The target is a DUF2258 domain-containing protein: MKETFWESFMPLTQRFKISPTSKGAIFKLKRWFYLNFFTKISAEVKERNKQAWLELSRRLIDEINRRGASDKPARITLEYEKGANNEFTPLRATVELMEIKPLEVFTIELGKEERKVEEKTGEAEILKAQLSQLLKKAQELGISVEELIKRQS

The starting design is a 70-residue minibinder: DDEFEEALIDMLEFLIDSVETGGVSLEEALSALIQFIEAYENGEITPDELFEAFIRYLDEYDDGSDDEDQ

The predicted pose of the binder on its target:
């Protein structure tokens, strides 16, 4: 049996844990892809793998949105091939969409005082501050914001 | 220098992907990005480790309950 030849063509399976939402299920798959097929590879394979991932991701999002299911609990199972140079080829994605029903509802009373809840600072203000800090760091390191924008296409 | 720029672009690509797909708090992801950039500046992490460390640090922060208007 020639192990090196068909290892490039054997389908592999990755079964992810259930996520409370389909968005979370896609995030688990996305993180797994970026960890396994995006680093420490040639630029040519990296670009190939990115395109395969973007197509898979788009099709998953489209199907989930078509079913109105983006907030439904879900589990994704992916069948894929891994090439000798770490080429990523998705073959089949199976999405199990679910409903969560409470088994029982009970309440524990601990007194009148709750953990103090800070009033939310506007989320936009927080993101603006973080983006400003990021841009400042990029300037300190000599990275052009124009270059970053160009790369986004 | 070039390795760091590439890693930073990769991290930003992941964040842009995450805006479209959800599943992560952008506030926490941006905070993490800044923290990892600072770790690089301080010599605590190399550019070739930067992207993988960033991805492994991120966890699922966004579930359906955070997006509900009720």

The target site combines an aromatic face (Phe27, Tyr34, Phe38) with an aliphatic stretch (Leu127 to Leu148), both bordered by lysines and arginines. Every structure and binding effect here is computed, not measured. The starting binder has no reliably modelled position on the target, so its contacts cannot be assigned.

What happens on changing binder Phe14 to Trp in helix 1 and Gly23 to Met in a loop?

Result: The variant is predicted to bind worse. Its placement is also uncertain, so no contact explains why.

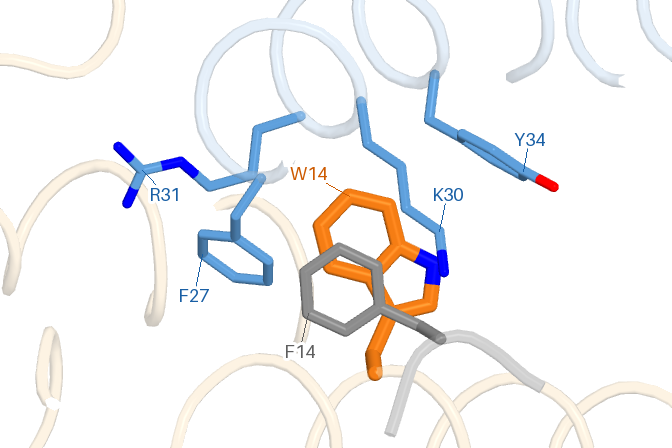
Phe14 to Trp, with the old side chain gray, the new one orange, and target Phe27, Lys30, Arg31 and Tyr34 blue. Each close-up shows one of several predicted models, with close polar atoms joined by dashes; the text goes by what most predictions agree on, which may be fewer bonds.

How about Leu12 to Ile, Glu13 to Asp and Thr21 to Val, all in helix 1?

Result: Together they are expected to reduce affinity, and the binding position stays unresolved.

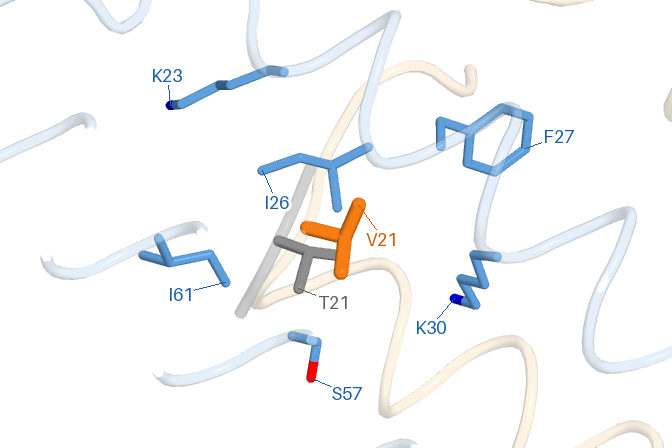
Thr21 to Val, with target Lys23, Ile26, Phe27 and Lys30.

What follows from Glu5 to Asp and Phe14 to Glu in the same helix?

Result: This pair is predicted to impair binding, again without a dependable model of the complex.

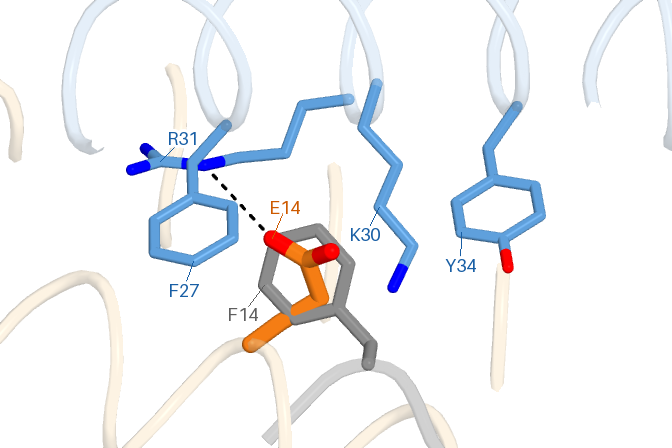
Phe14 to Glu, with target Phe27, Lys30, Arg31 and Tyr34.

And Phe14 to Ser, combined with Glu52 to Phe in helix 3?

Result: The combination is predicted to be damaging. Where the binder sits remains unclear.

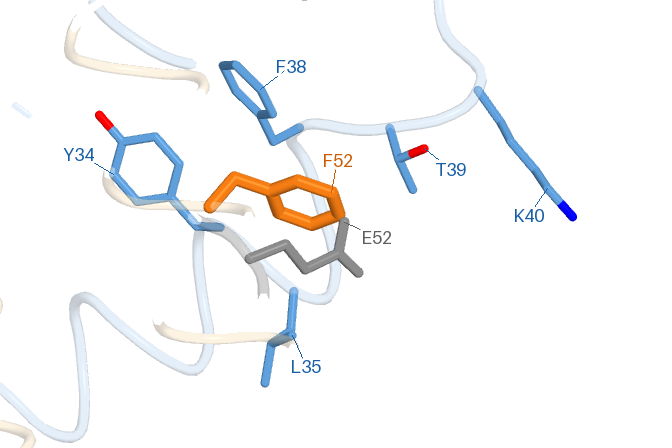
Glu52 to Phe, with target Leu35, Phe38, Thr39 and Lys40.

What about Leu58 to Ile in helix 3 and Asp63 to Glu in the following loop?

Result: Though conservative, these replacements are expected to reduce affinity, with no trustworthy contacts to interpret.

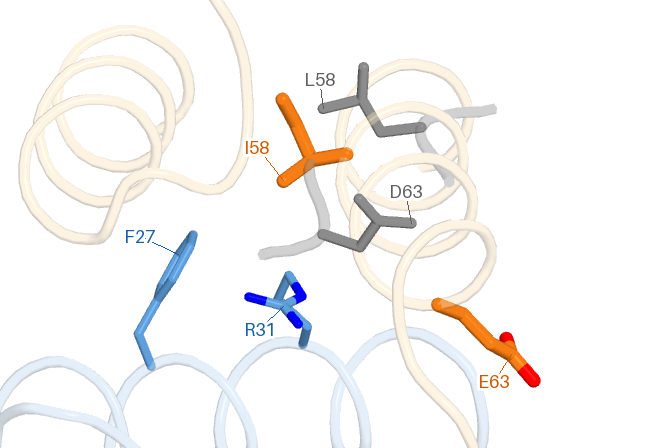
Leu58 to Ile and Asp63 to Glu, the old binder overlaid on the new pose, with target Phe27 and Arg31.

How does Glu52 to Phe fare alongside Glu38 to Asp in helix 2?

Result: This variant, still without a clear placement, is predicted to bind worse. The starting design remains the best design so far.

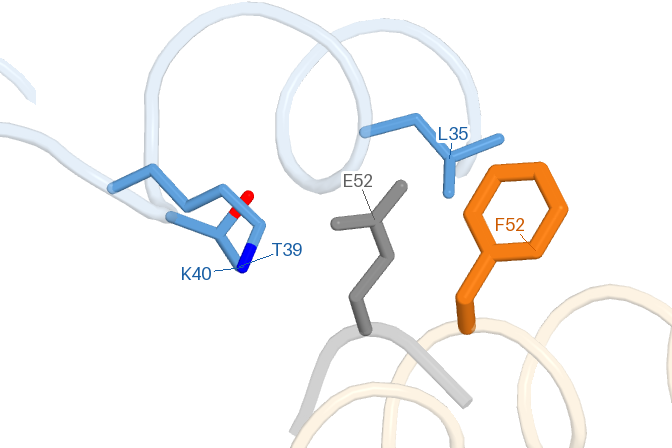
Glu52 to Phe, with target Leu35, Thr39 and Lys40.

What comes of Glu5 to Arg and Asp10 to Tyr in helix 1?

Result: The pair is predicted to improve binding and is carried forward. The binder now has a defined position. Arg5 lies against target Leu141 and Ile143 and hydrogen-bonds to the backbone of Leu141 and Gly142. Binder Tyr10 meets target Tyr34 and Phe38 and hydrogen-bonds to Lys50. The two probably anchor helix 1 to both hydrophobic patches, though their contributions cannot be separated.

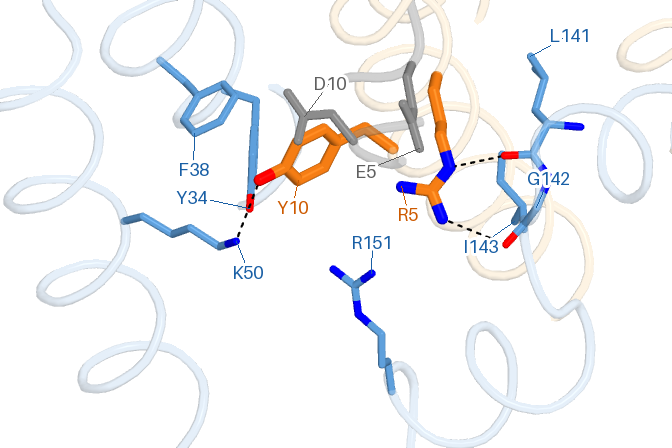
Glu5 to Arg and Asp10 to Tyr, with target Tyr34, Phe38, Lys50, Leu141 and Ile143.

What do Asp17 to Glu and Thr21 to Val do further along helix 1? Asp17 touches target Phe27, forms a salt bridge with Lys30 and hydrogen-bonds to Gln152. Thr21 rests on target Lys23, Gly24 and Phe27.

Result: They are expected to enhance affinity, and both stay. Glu17 keeps target Phe27 and Lys30 but loses Gln152, Val21 touches target Lys23 and Gly24, and binder Glu52 gains target Leu35. Glutamate's longer reach may suit the salt bridge, and valine the nonpolar packing. Val21 also appeared in an earlier losing variant, so context may matter.

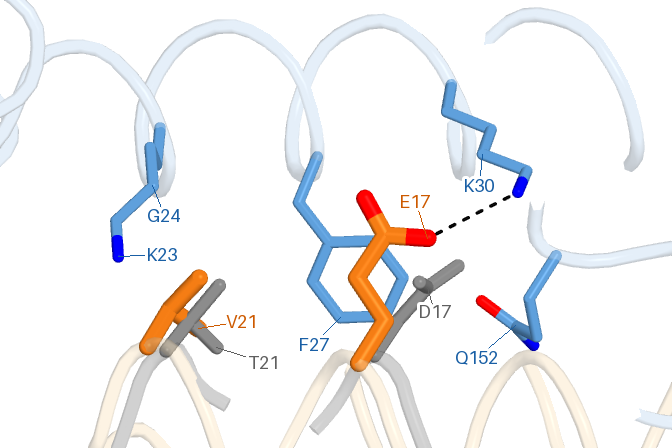
Thr21 to Val and Asp17 to Glu, with target Lys23, Gly24, Phe27, Lys30 and Gln152.

What about Tyr10 to Lys, Glu52 to Asn and Gln70 to Phe? Tyr10 contacts target Tyr34, Phe38 and Lys50. Glu52 touches target Leu35 and pairs with Lys40, while Gln70, in the tail, touches target Thr13.

Result: The trio is predicted to destabilize the complex and is dropped. Lys10 loses target Phe38 and sits near Lys50, Asn52 instead hydrogen-bonds to target Thr39, and Phe70 finds no lasting partner. Repulsion between the lysines and the lost salt bridge are plausible causes.

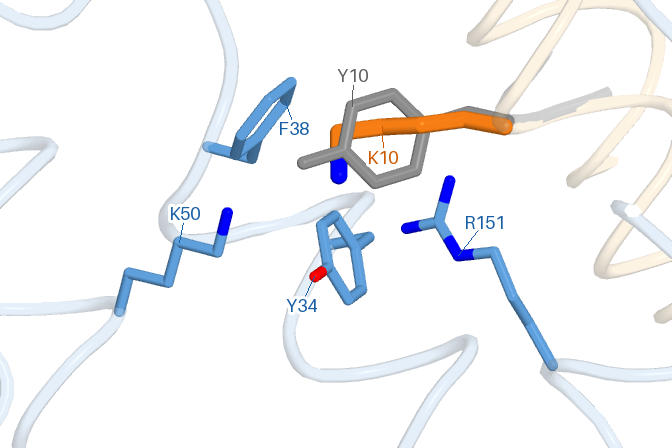
Tyr10 to Lys, with target Tyr34, Phe38 and Lys50.

What is the effect of Phe14 to Met, Glu17 to Lys and Leu58 to Phe? Phe14 sits among target Phe27, Lys30, Arg31 and Tyr34. Glu17 touches target Phe27 and pairs with Lys30, and Leu58 touches target Arg31.

Result: The variant is predicted to bind far worse and is discarded. It no longer has a reliable placement, perhaps because it removes a well-surrounded ring while putting positive charge beside target Lys30.

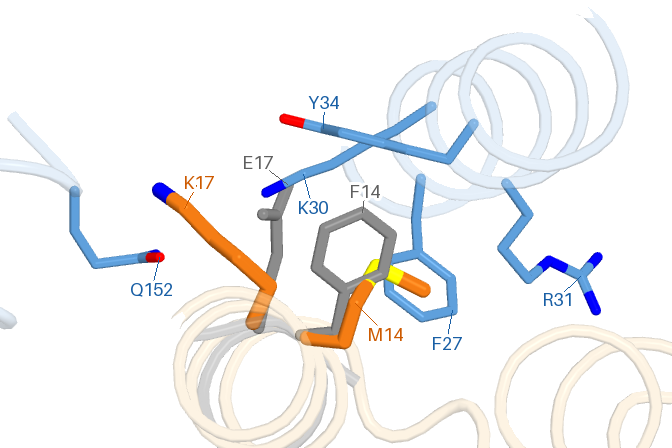
Phe14 to Met and Glu17 to Lys, with target Phe27, Lys30, Arg31 and Tyr34.

How do Ser18 to Ile in helix 1 and Glu41 to Asp in helix 2 fare? Ser18 touches target Phe27, and Glu41 forms a salt bridge with target Lys137.

Result: They are predicted to impair binding and are not kept. Both retain their partners, but despite gains elsewhere, binder Phe14 loses target Arg31 and binder Val21 loses target Gly24. The bulkier isoleucine may nudge its neighbors away.

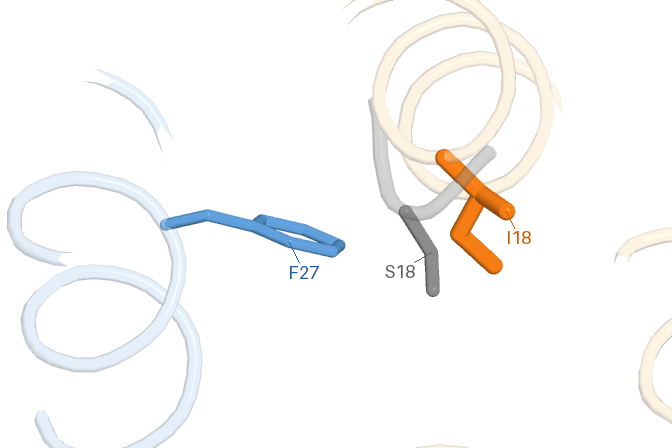
Ser18 to Ile, with target Phe27.

What happens with Glu13 to Asp and Tyr61 to Ala? Glu13 pairs with target Arg151 and contacts Gln152, whereas Tyr61 in helix 3 has no consistent partner.

Result: The change is predicted to be advantageous, and both replacements join the best design so far. Asp13 bridges target Lys30 and Arg151 and hydrogen-bonds to the Gln152 backbone. Binder Glu52 gains target Thr39, while binder Leu58 loses target Arg31. The shorter acid may fit better between the positive charges, although it did not rescue the earlier, poorly placed variant containing it.

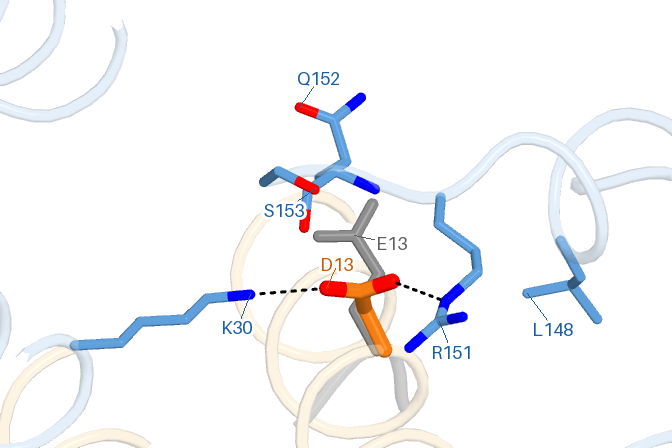
Glu13 to Asp, with target Lys30, Arg151 and Gln152.

What about Ser18 to Ala, plus Leu26 to Phe and Ile34 to Leu in helix 2? Ser18 touches target Phe27, Leu26 meets target Leu127, and Ile34 lies against target Gln130, Gln133 and Leu134.

Result: All three are kept, as the set is predicted to stabilize the complex. Phe26 now reaches target Leu131 too, Ala18 and Leu34 retain the old partners, and binder Asp66 loses target Lys17. Broader hydrophobic coverage may explain the gain, but no replacement is tested alone.

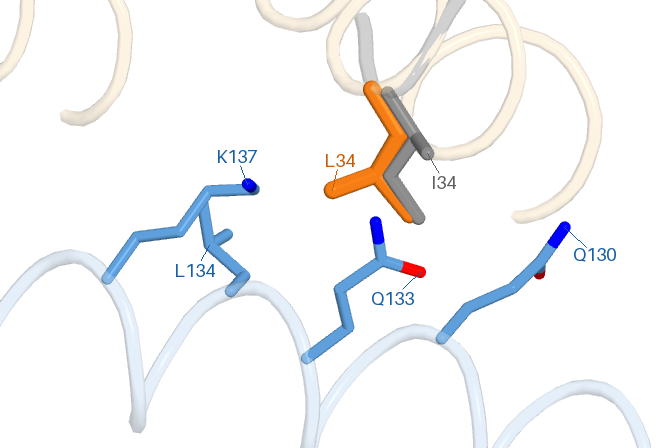
Ile34 to Leu, with target Gln130, Gln133, Leu134 and Lys137.

What follows from Ala7 to Leu in helix 1 and Asp69 to Asn in the tail? Ala7 makes no persistent contact, and Asp69 only grazes target Gln14.

Result: The pair is predicted to be tolerated, with about the same binding, and is not adopted. Leu7 brushes target Phe38, while Asn69 touches target Thr13 and Gln14 and hydrogen-bonds to the Thr13 backbone. Lost helix 2 contacts with target Leu127 and Leu134 may offset the gains.

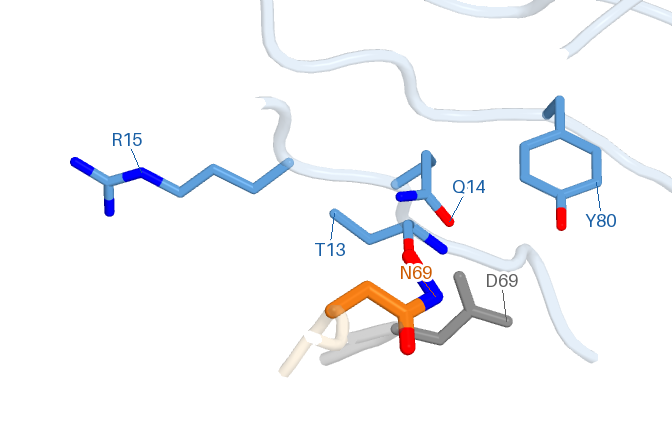
Asp69 to Asn, with target Thr13, Gln14 and Arg15.

And Asp69 to Asn with Ile16 to Leu in helix 1? The old residues only skim target Gln14 and Leu148, respectively.

Result: Affinity is expected to stay about the same, and neither is retained. Neither new residue holds a contact, although binder Glu6 gains a salt bridge with target Lys46. Both positions appear peripheral.

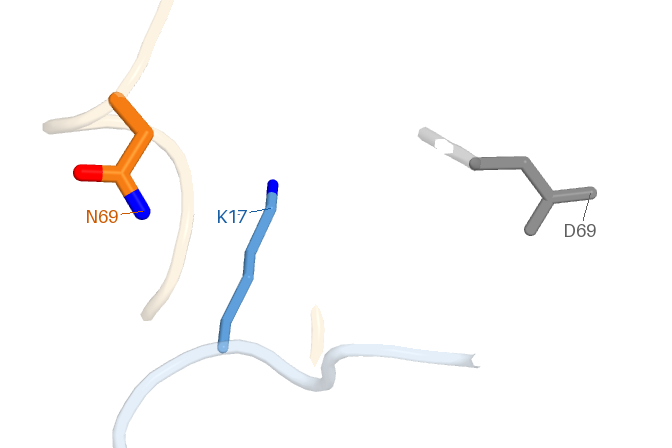
Asp69 to Asn, the old binder overlaid on the new pose, with target Lys17.

What do Leu12 to Arg in helix 1 and Asp59 to Thr in helix 3 do? Leu12 nestles against target Leu134 and Leu148, and Asp59 forms a salt bridge with target Arg31.

Result: They are expected to reduce affinity sharply and are rejected. Arg12 leaves target Leu134 and hydrogen-bonds to the backbone of Glu147 and Lys150, while Thr59 offers target Arg31 only a hydrogen bond. Binder Arg5, Ile9 and Asp13 also lose contacts. Disrupted hydrophobic packing and weaker charge pairing are the likely costs.

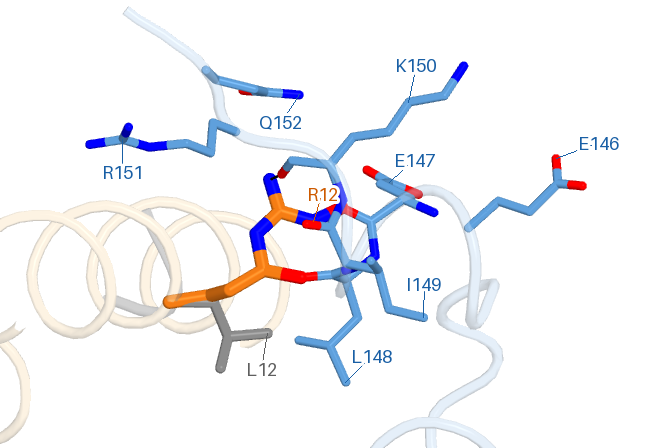
Leu12 to Arg, with target Glu147, Leu148, Ile149 and Lys150.

The overall best design carries Glu5 to Arg, Asp10 to Tyr, Glu13 to Asp, Asp17 to Glu, Ser18 to Ala, Thr21 to Val, Leu26 to Phe, Ile34 to Leu and Tyr61 to Ala. It is predicted to bind far better than the start, with a confidently modelled interface.

Its sequence is: DDEFREALIYMLDFLIEAVEVGGVSFEEALSALLQFIEAYENGEITPDELFEAFIRYLDEADDGSDDEDQ

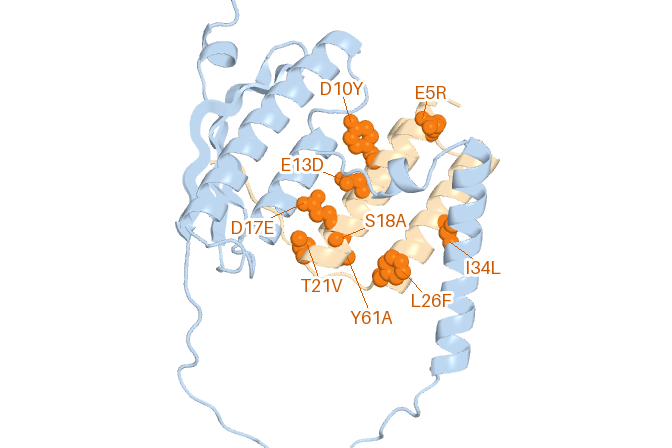
The whole final complex, target pale blue and binder pale orange, with side chains that differ from the start as orange spheres.

The predictions favor a binder that covers both hydrophobic patches and meets the surrounding positive charges with acids. On the aromatic face, that means rings at binder positions 10, 14 and 51, with small nonpolar residues at 18 and 21. On the aliphatic stretch, it means binder Leu12, Phe26, Leu30 and Leu34, with Arg5 reaching the target backbone. Binder Asp13 and Glu17 pair with target Lys30 and Arg151, while acids at 41, 52 and 59 meet target Lys137, Lys40 and Arg31, respectively.

Because replacements always come in groups, the cautions are inferences too. The predictions disfavor positive charge at binder positions 10, 12 and 17, a bulky residue at 18, and giving up Phe14 or the acids at 52 and 59.